Antibody Fv design against an archaeal UspA domain-containing protein

The target is a UspA domain-containing protein from Archaea.

Target sequence: MVAAMHDSTMPPREAPDSFQPMDRIVVPVEGSDREFEAQQWATELAASLDIRVHALHVTSGREEELHEDHFSFIEKLCEKWNVELTKRTAGRDDVTQEILDELAPRDLVVIGTRRMANVNGGDYHVGSVAAELVRQAPCPVQVVRLE

Starting Fv, numbered sequentially along each chain: VH: EVQLVQSGAEVKKPGASVKVSCKASGYTISDHFMYWVRQAPGQGLEWIGEILSSDGYINFNEKFKSRATLTVDTSTSTAYLELSSLRSEDTAVYYCARVGNEQYWGQGTLVTVSS VL: DIQMTQSPSSLSASVGDRVTITCKASQNILIALAWFQQKPGKAPKGLIRSASKLLSGVPSRFSGSGSGTDFTLTISSLQPEDFATYYCQQMSIYGLTFGQGTKVEIK

Co-folded model of the target and the binder:
Amino acid sequence: MVAAMHDSTMPPREAPDSFQPMDRIVVPVEGSDREFEAQQWATELAASLDIRVHALHVTSGREEELHEDHFSFIEKLCEKWNVELTKRTAGRDDVTQEILDELAPRDLVVIGTRRMANVNGGDYHVGSVAAELVRQAPCPVQVVRLE
Amino acid sequence: EVQLVQSGAEVKKPGASVKVSCKASGYTISDHFMYWVRQAPGQGLEWIGEILSSDGYINFNEKFKSRATLTVDTSTSTAYLELSSLRSEDTAVYYCARVGNEQYWGQGTLVTVSS
Amino acid sequence: DIQMTQSPSSLSASVGDRVTITCKASQNILIALAWFQQKPGKAPKGLIRSASKLLSGVPSRFSGSGSGTDFTLTISSLQPEDFATYYCQQMSIYGLTFGQGTKVEIK
Repeated sequence: MVAAMHDSTMPPREAPDSFQPMDRIVVPVEGSDREFEAQQWATELAASLDIRVHALHVTSGREEELHEDHFSFIEKLCEKWNVELTKRTAGRDDVTQEILDELAPRDLVVIGTRRMANVNGGDYHVGSVAAELVRQAPCPVQVVRLE
Repeated sequence: EVQLVQSGAEVKKPGASVKVSCKASGYTISDHFMYWVRQAPGQGLEWIGEILSSDGYINFNEKFKSRATLTVDTSTSTAYLELSSLRSEDTAVYYCARVGNEQYWGQGTLVTVSS
Repeated sequence: DIQMTQSPSSLSASVGDRVTITCKASQNILIALAWFQQKPGKAPKGLIRSASKLLSGVPSRFSGSGSGTDFTLTISSLQPEDFATYYCQQMSIYGLTFGQGTKVEIK
């Protein structure tokens, strides 16, 4: 069930009570307003499936980042939707690898796909993280197109 | 206790604008989504949009996006809906609401648009 | 845009009756559906979220069921205070859309 859910992303009609396709939805968060659509998509799906959201922040350790509340929007969004939220901040290794290390087979990971490279000032794209997650993730990957 | 108190009824001419206020007490207004909903006489409910001002987030029903403005003034704990280029079909009761597991609604503001 | 269609548009019932109201979404919304009650001259009051979960303070005679496109609100034994108009609302990434309402009147 890897990467099968893009664009025809309405989840399957809910199976009988004994079937649950995933236990939680994992959302990498970097504290940018450019993530709102992906976080909304993930949280609404979690509410619709009655499962939890797990927000992961991969820190760069920069001083300006230390003063930011990277979880502000996802916290308030999960409160609005009455969705259980768990949060974790992971180290300064490769962003993709930190995300991969967080994932479990019964997860769904949700990421945005546009100019995420602008957040860190490099030439890397959310597309490169998304592509690597699709290739390596132990679970489905939902890519949400950001405007 | 949480309360939402809205401004009084308004009568406007077509082409004018209206600004409805919603004063929140009992919580920090910027920390929660605020919804705006309207109801035309004898009709059902219609969602206008929502704002989460702590994060700079605003989302609109596409029908209203070009004419509606949502703001929050944290110093007065007041949310505002401004609707411009009014038409007779904008005549409705306008509600603010904080929704979630617990719900709090304003009392409604009647806006009448007539020539 | 998702359209929400309620049935019936109105009904007459007596105290103690079992009342059933349906709501149909034009697209699959999983369980992302809420039910509201509104009395004349009053703001709406939430009853149910996520198709079947009662909100705080809502009497247990109210129940919701369904998933996908077809949803039902049931009042198991109608009380005098339950005469009102009922709305369904979808709350999905497609936006927020209300049904047209179902008026429940005293017979």

All structures and binding outcomes here come from computed predictions, and none is measured.

The first candidate combines N to R at VH position 101 with A to V at VL position 32, which is predicted to help binding. VH N101, in CDR-H3, contacts only target N82. The longer arginine keeps that contact, packs against target E79, and adds hydrogen bonds to E79 and the backbone of V83. In CDR-L1, VL A32 only grazes target S48, while the bulkier valine rests against both S48 and W81. Either substitution could account for the gain, and both are carried forward.

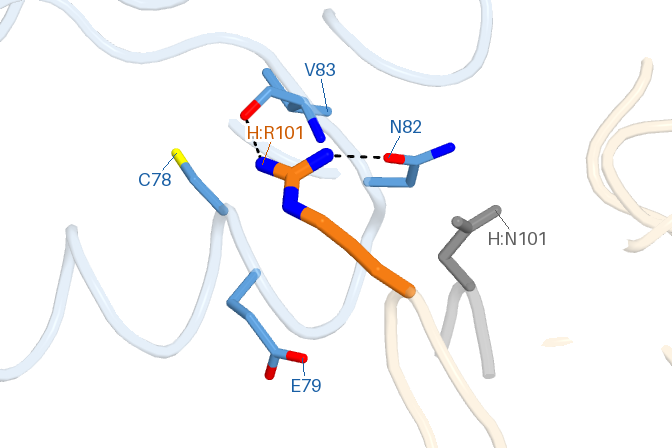
VH N101R beside target C78, E79, N82 and V83, with the old side chain gray, the new one orange and the target's residues blue. Dashes in these pictures mark polar contacts in a single prediction; the text follows the consensus of the predictions, so the two can differ.

By the model's reckoning, Y to L at VH position 57 with M to L at VL position 91 gives a far weaker binder than the best design so far. VH Y57, in CDR-H2, lies against target F36, Q40 and F73 and hydrogen bonds to Q40. Leucine, with no ring or hydroxyl, retains only F73. VL L91 meets target K80 and W81 as methionine does, so the tyrosine is the likelier cause, although VH D31 and F33 also lose touch with target K76.

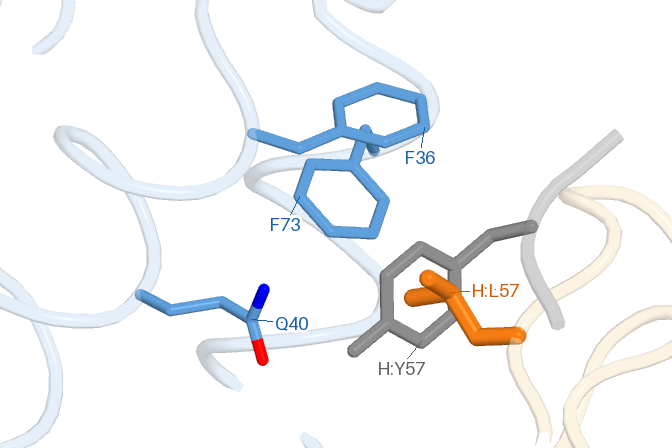
VH Y57L with target F36, Q40 and F73.

With E to T at VH position 50 and S to W at VH position 54, the Fv is expected to bind much less tightly. The model cannot place this variant reliably, so only the old CDR-H2 contacts are available: VH E50 forms a salt bridge with target K80, and VH S54 hydrogen bonds to target K76. Threonine is short and uncharged, and tryptophan may crowd the target helix.

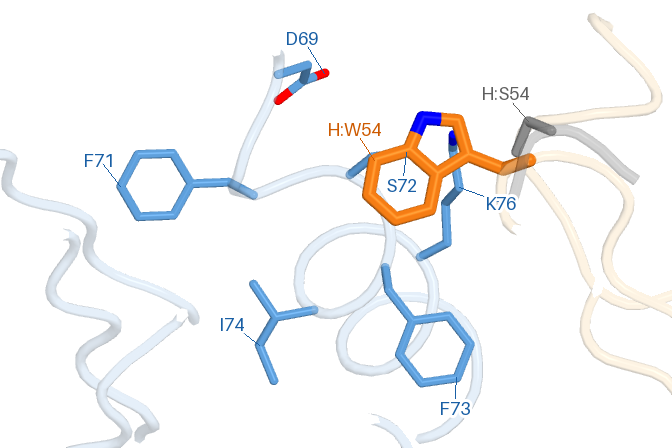
VH S54W overlaid on the earlier design's pose, near target D69, F71, S72, F73, I74 and K76.

The next candidate pairs F to A at VH position 33 with M to T at VL position 91, and the prediction is that this badly hurts binding. The pose is again uncertain. VH F33, in CDR-H1, normally covers target K76, L77 and K80, and VL M91, in CDR-L3, covers K80 and W81. Shrinking both probably strips nonpolar packing from this helix, where even the lysines offer long hydrocarbon stems to lean on.

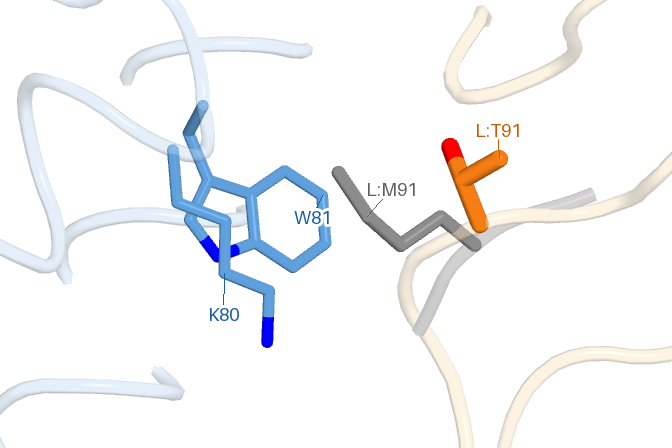
VL M91T superimposed on the earlier design's pose, with target K80 and W81.

The model rates M to D at VL position 91, on its own, as far weaker than the best design so far. Aspartate still touches target W81 but loses K80 despite their opposite charges, and VL I93 stops packing against target E44. The site appears to suit a long, flexible nonpolar side chain, whereas a short carboxylate is costly to shield from water beside a tryptophan.

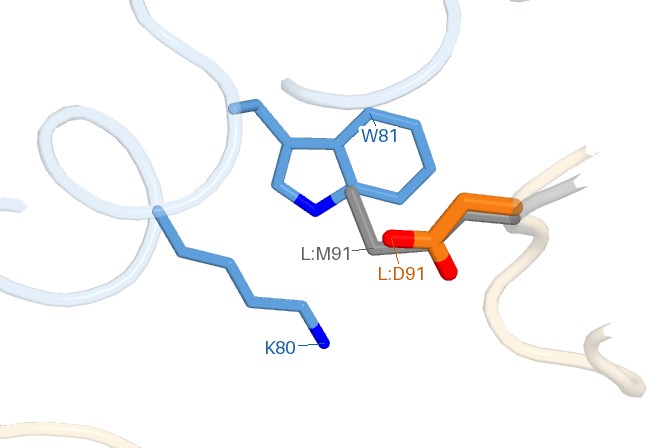
VL M91D next to target K80 and W81.

With E to I at VH position 50 and D to V at VH position 55, binding is expected to be much looser. No dependable pose emerges. Beforehand, VH E50 pairs with target K80, while VH D55 pairs with target K76 and hydrogen bonds to S72 and the backbone of F73. Nonpolar side chains can make none of these bonds, a plausible reason for the drop.

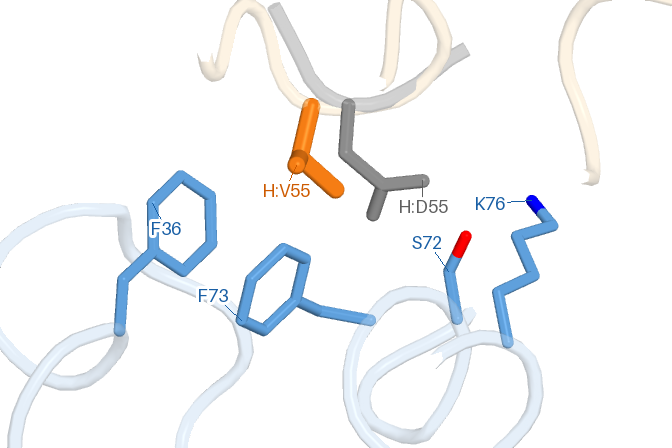
VH D55V set on the earlier design's pose, among target F36, S72, F73 and K76.

Substituting S to L at VH position 54 is predicted to neither help nor hurt binding appreciably. Leucine gives up the hydrogen bond to target K76 and finds no lasting partner, and VH D31 loses its salt bridge to the same lysine. New hydrogen bonds, from the VH S30 backbone to K76 and from VH R101 to the target C78 backbone, may compensate. The serine seems dispensable but stays, as leucine brings no gain.

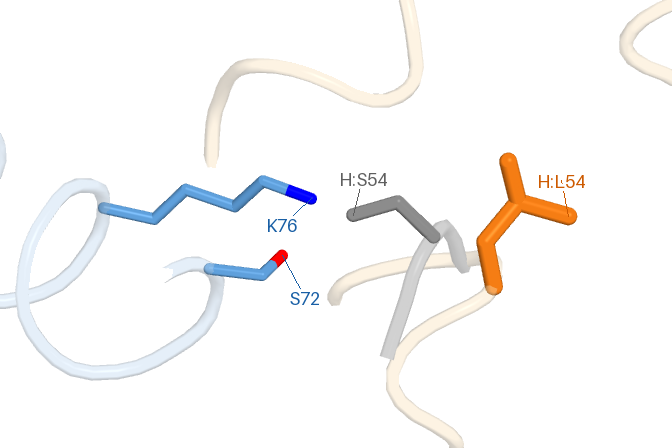
VH S54L alongside target S72 and K76.

As modelled, D to N at VH position 55 with L to G at VL position 30 yields about as good a binder as the best design so far. VH N55 packs against target F36 and F73, without the aspartate's salt bridge or hydrogen bonds, and VL G30 keeps only a faint touch on target S48. Nearby, VL I31 gains a backbone hydrogen bond with S48, perhaps helped by glycine's flexibility, while VH R101 lets go of target N82. The charge at VH 55 thus looks replaceable, at least in this pairing. Neither substitution is kept.

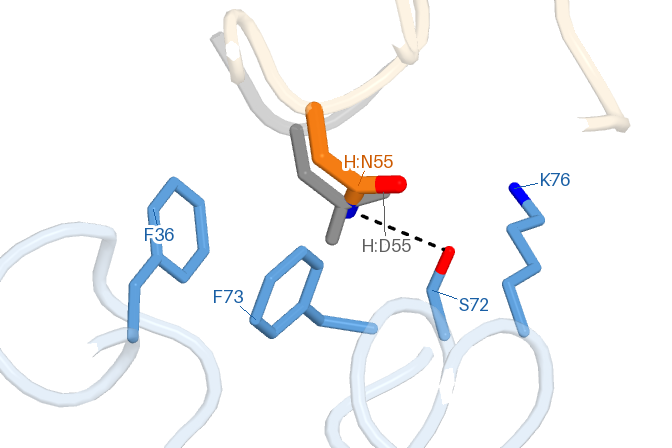
VH D55N with target F36, S72, F73 and K76.

With E to T at VH position 50 and Y to R at VH position 57, the Fv is expected to bind far less tightly. Its placement is too uncertain to show new contacts. Threonine cannot form the salt bridge to target K80, and arginine puts a positive charge where tyrosine meets target F36 and F73. Every candidate lacking VH E50 fares poorly, which suggests that the glutamate matters, though each also carries another substitution.

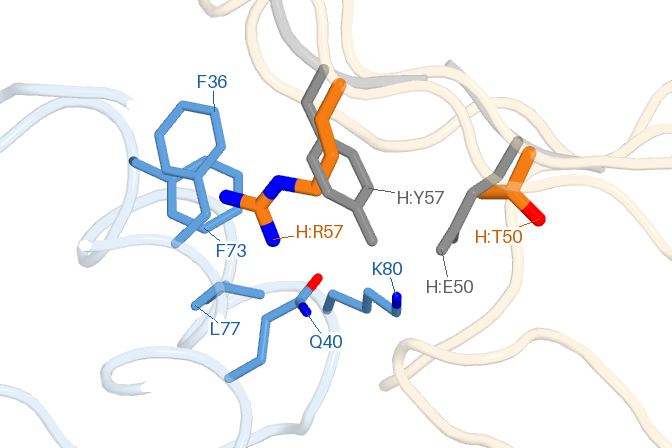
VH Y57R and E50T overlaid on the earlier design's pose, with target F36, Q40, F73, L77 and K80.

Changing Q to I at VL position 27 leaves predicted binding essentially where it was. Neither side chain holds a consistent contact with the target, so this CDR-L1 position probably lies outside the working interface. The glutamine stays.

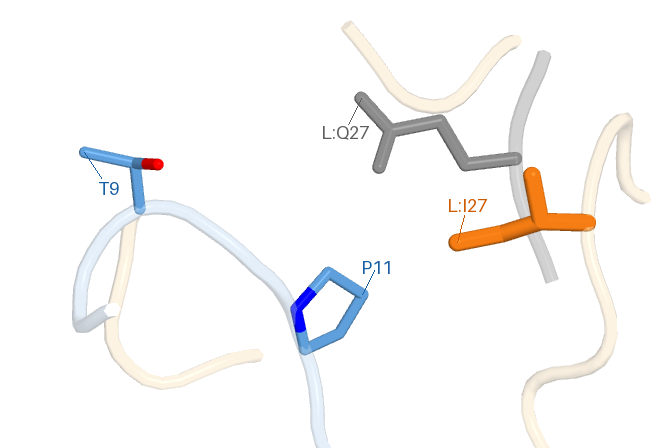
VL Q27I and target T9 and P11.

The model puts L to M at VL position 30 roughly level with the best design so far. Methionine rests on target S48 just as leucine does, and one nonpolar side chain of similar size apparently serves as well as the other. Leucine is retained.

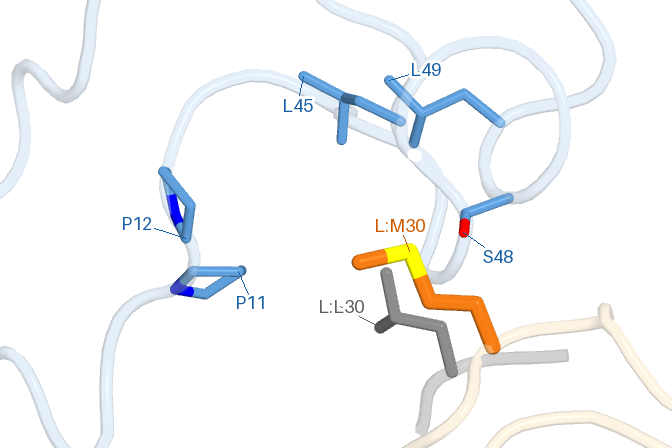
VL L30M near target P11, P12, L45, S48 and L49.

With R to S at VL position 49, the Fv is expected to bind about as tightly as before. This framework arginine only brushes target N82, and serine hydrogen bonds to it. A hydrogen bond in such a spot may gain little over bonding to water, and the substitution is not adopted.

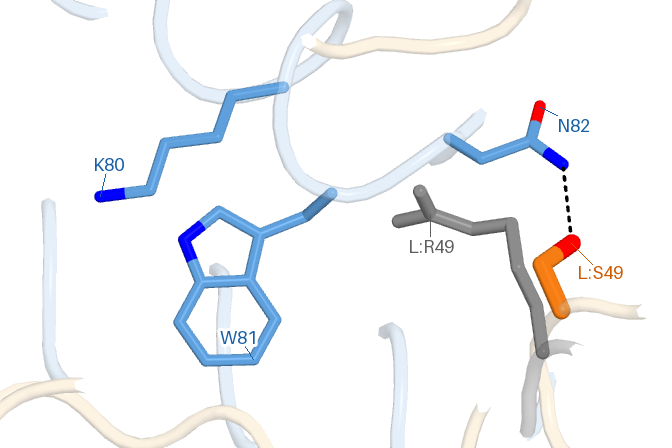
VL R49S beside target K80, W81 and N82.

Combining D to L at VH position 55 with L to I at VL position 30 is predicted to hurt binding severely. VH L55 still packs against target S72 and F73 but makes no polar bonds, and target K76 loses its links to VH D31 and S54 as well. VL I30 slips off target S48. Since the candidate with VH N55 and VL G30 holds up, the trouble may be a nonpolar side chain at VH 55 more than the missing charge, though the isoleucine could contribute.

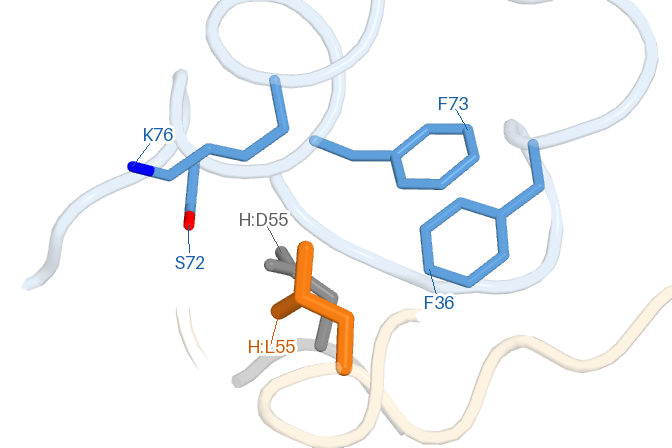
VH D55L among target F36, S72, F73 and K76.

By the model's reckoning, S to D at VL position 92 is on a par with the best design so far. Both side chains only skim target E44 and W81, which probably explains why a charge is tolerated here but not at neighboring VL 91. Serine remains.

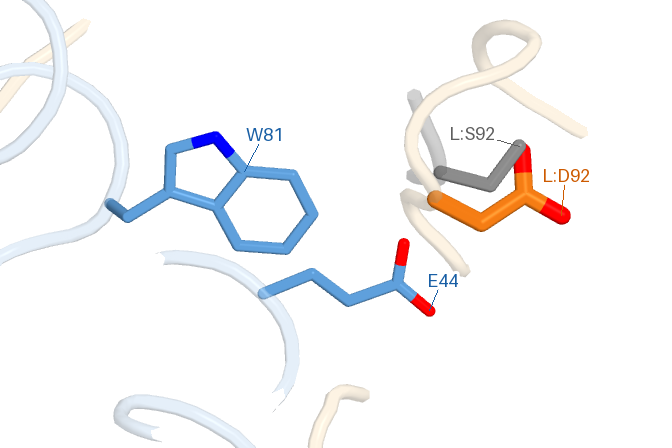
VL S92D with target E44 and W81.

With H to Y at VH position 32, the Fv is expected to bind more tightly. The CDR-H1 histidine scarcely reaches target E79, while the larger tyrosine ring packs against it. VH R101 also gains a salt bridge to E79 and a hydrogen bond to the target C78 backbone, although VH D31 loses its salt bridge to target K76. The tyrosine may hold E79 where the arginine can engage it. This substitution is carried forward.

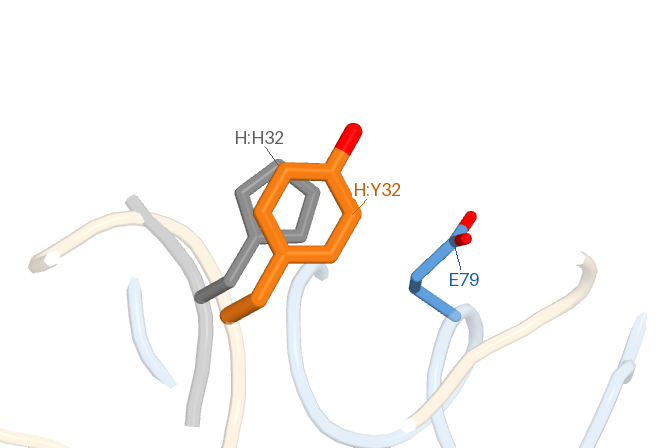
VH H32Y against target E79.

The best design overall carries VH H32Y, VH N101R and VL A32V, and is predicted to bind far better than the starting Fv. In its confidently modelled complex, VL also contacts the target loop from S8 to R13, notably through Y94, a feature not traced to any one substitution.

Final sequence: VH: EVQLVQSGAEVKKPGASVKVSCKASGYTISDYFMYWVRQAPGQGLEWIGEILSSDGYINFNEKFKSRATLTVDTSTSTAYLELSSLRSEDTAVYYCARVGREQYWGQGTLVTVSS VL: DIQMTQSPSSLSASVGDRVTITCKASQNILIVLAWFQQKPGKAPKGLIRSASKLLSGVPSRFSGSGSGTDFTLTISSLQPEDFATYYCQQMSIYGLTFGQGTKVEIK

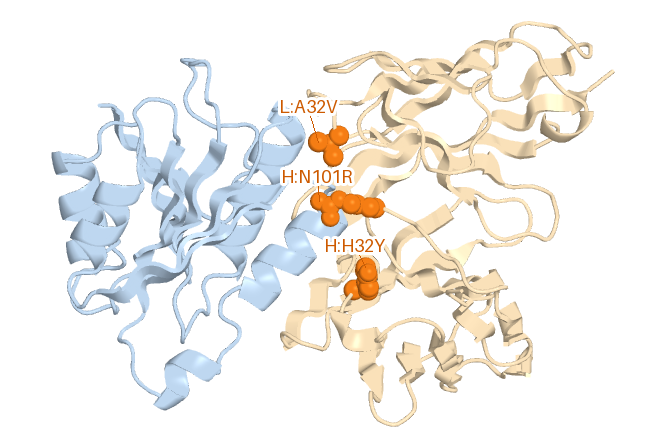
The whole final complex, with the target pale blue, the Fv pale orange and side chains that differ from the start as orange spheres.

The predictions favor a binder that grips the target helix from S72 to W81 with both nonpolar packing and polar bonds. The clearest single-substitution evidence supports tyrosine at VH 32 against target E79, and methionine over aspartate at VL 91 against target K80 and W81. Paired substitutions support arginine at VH 101 near target E79 and N82, valine at VL 32 on target S48 and W81, phenylalanine at VH 33 over target K76, L77 and K80, and tyrosine at VH 57 on target F36, Q40 and F73. They also point to glutamate at VH 50 for target K80, and a small polar residue at VH 55.

The predictions argue against shrinking the packing residues, putting a carboxylate at VL 91, or making VH 50 or 55 nonpolar. VH 54 and VL 27, 30, 49 and 92 each accept some change, but with no expected gain.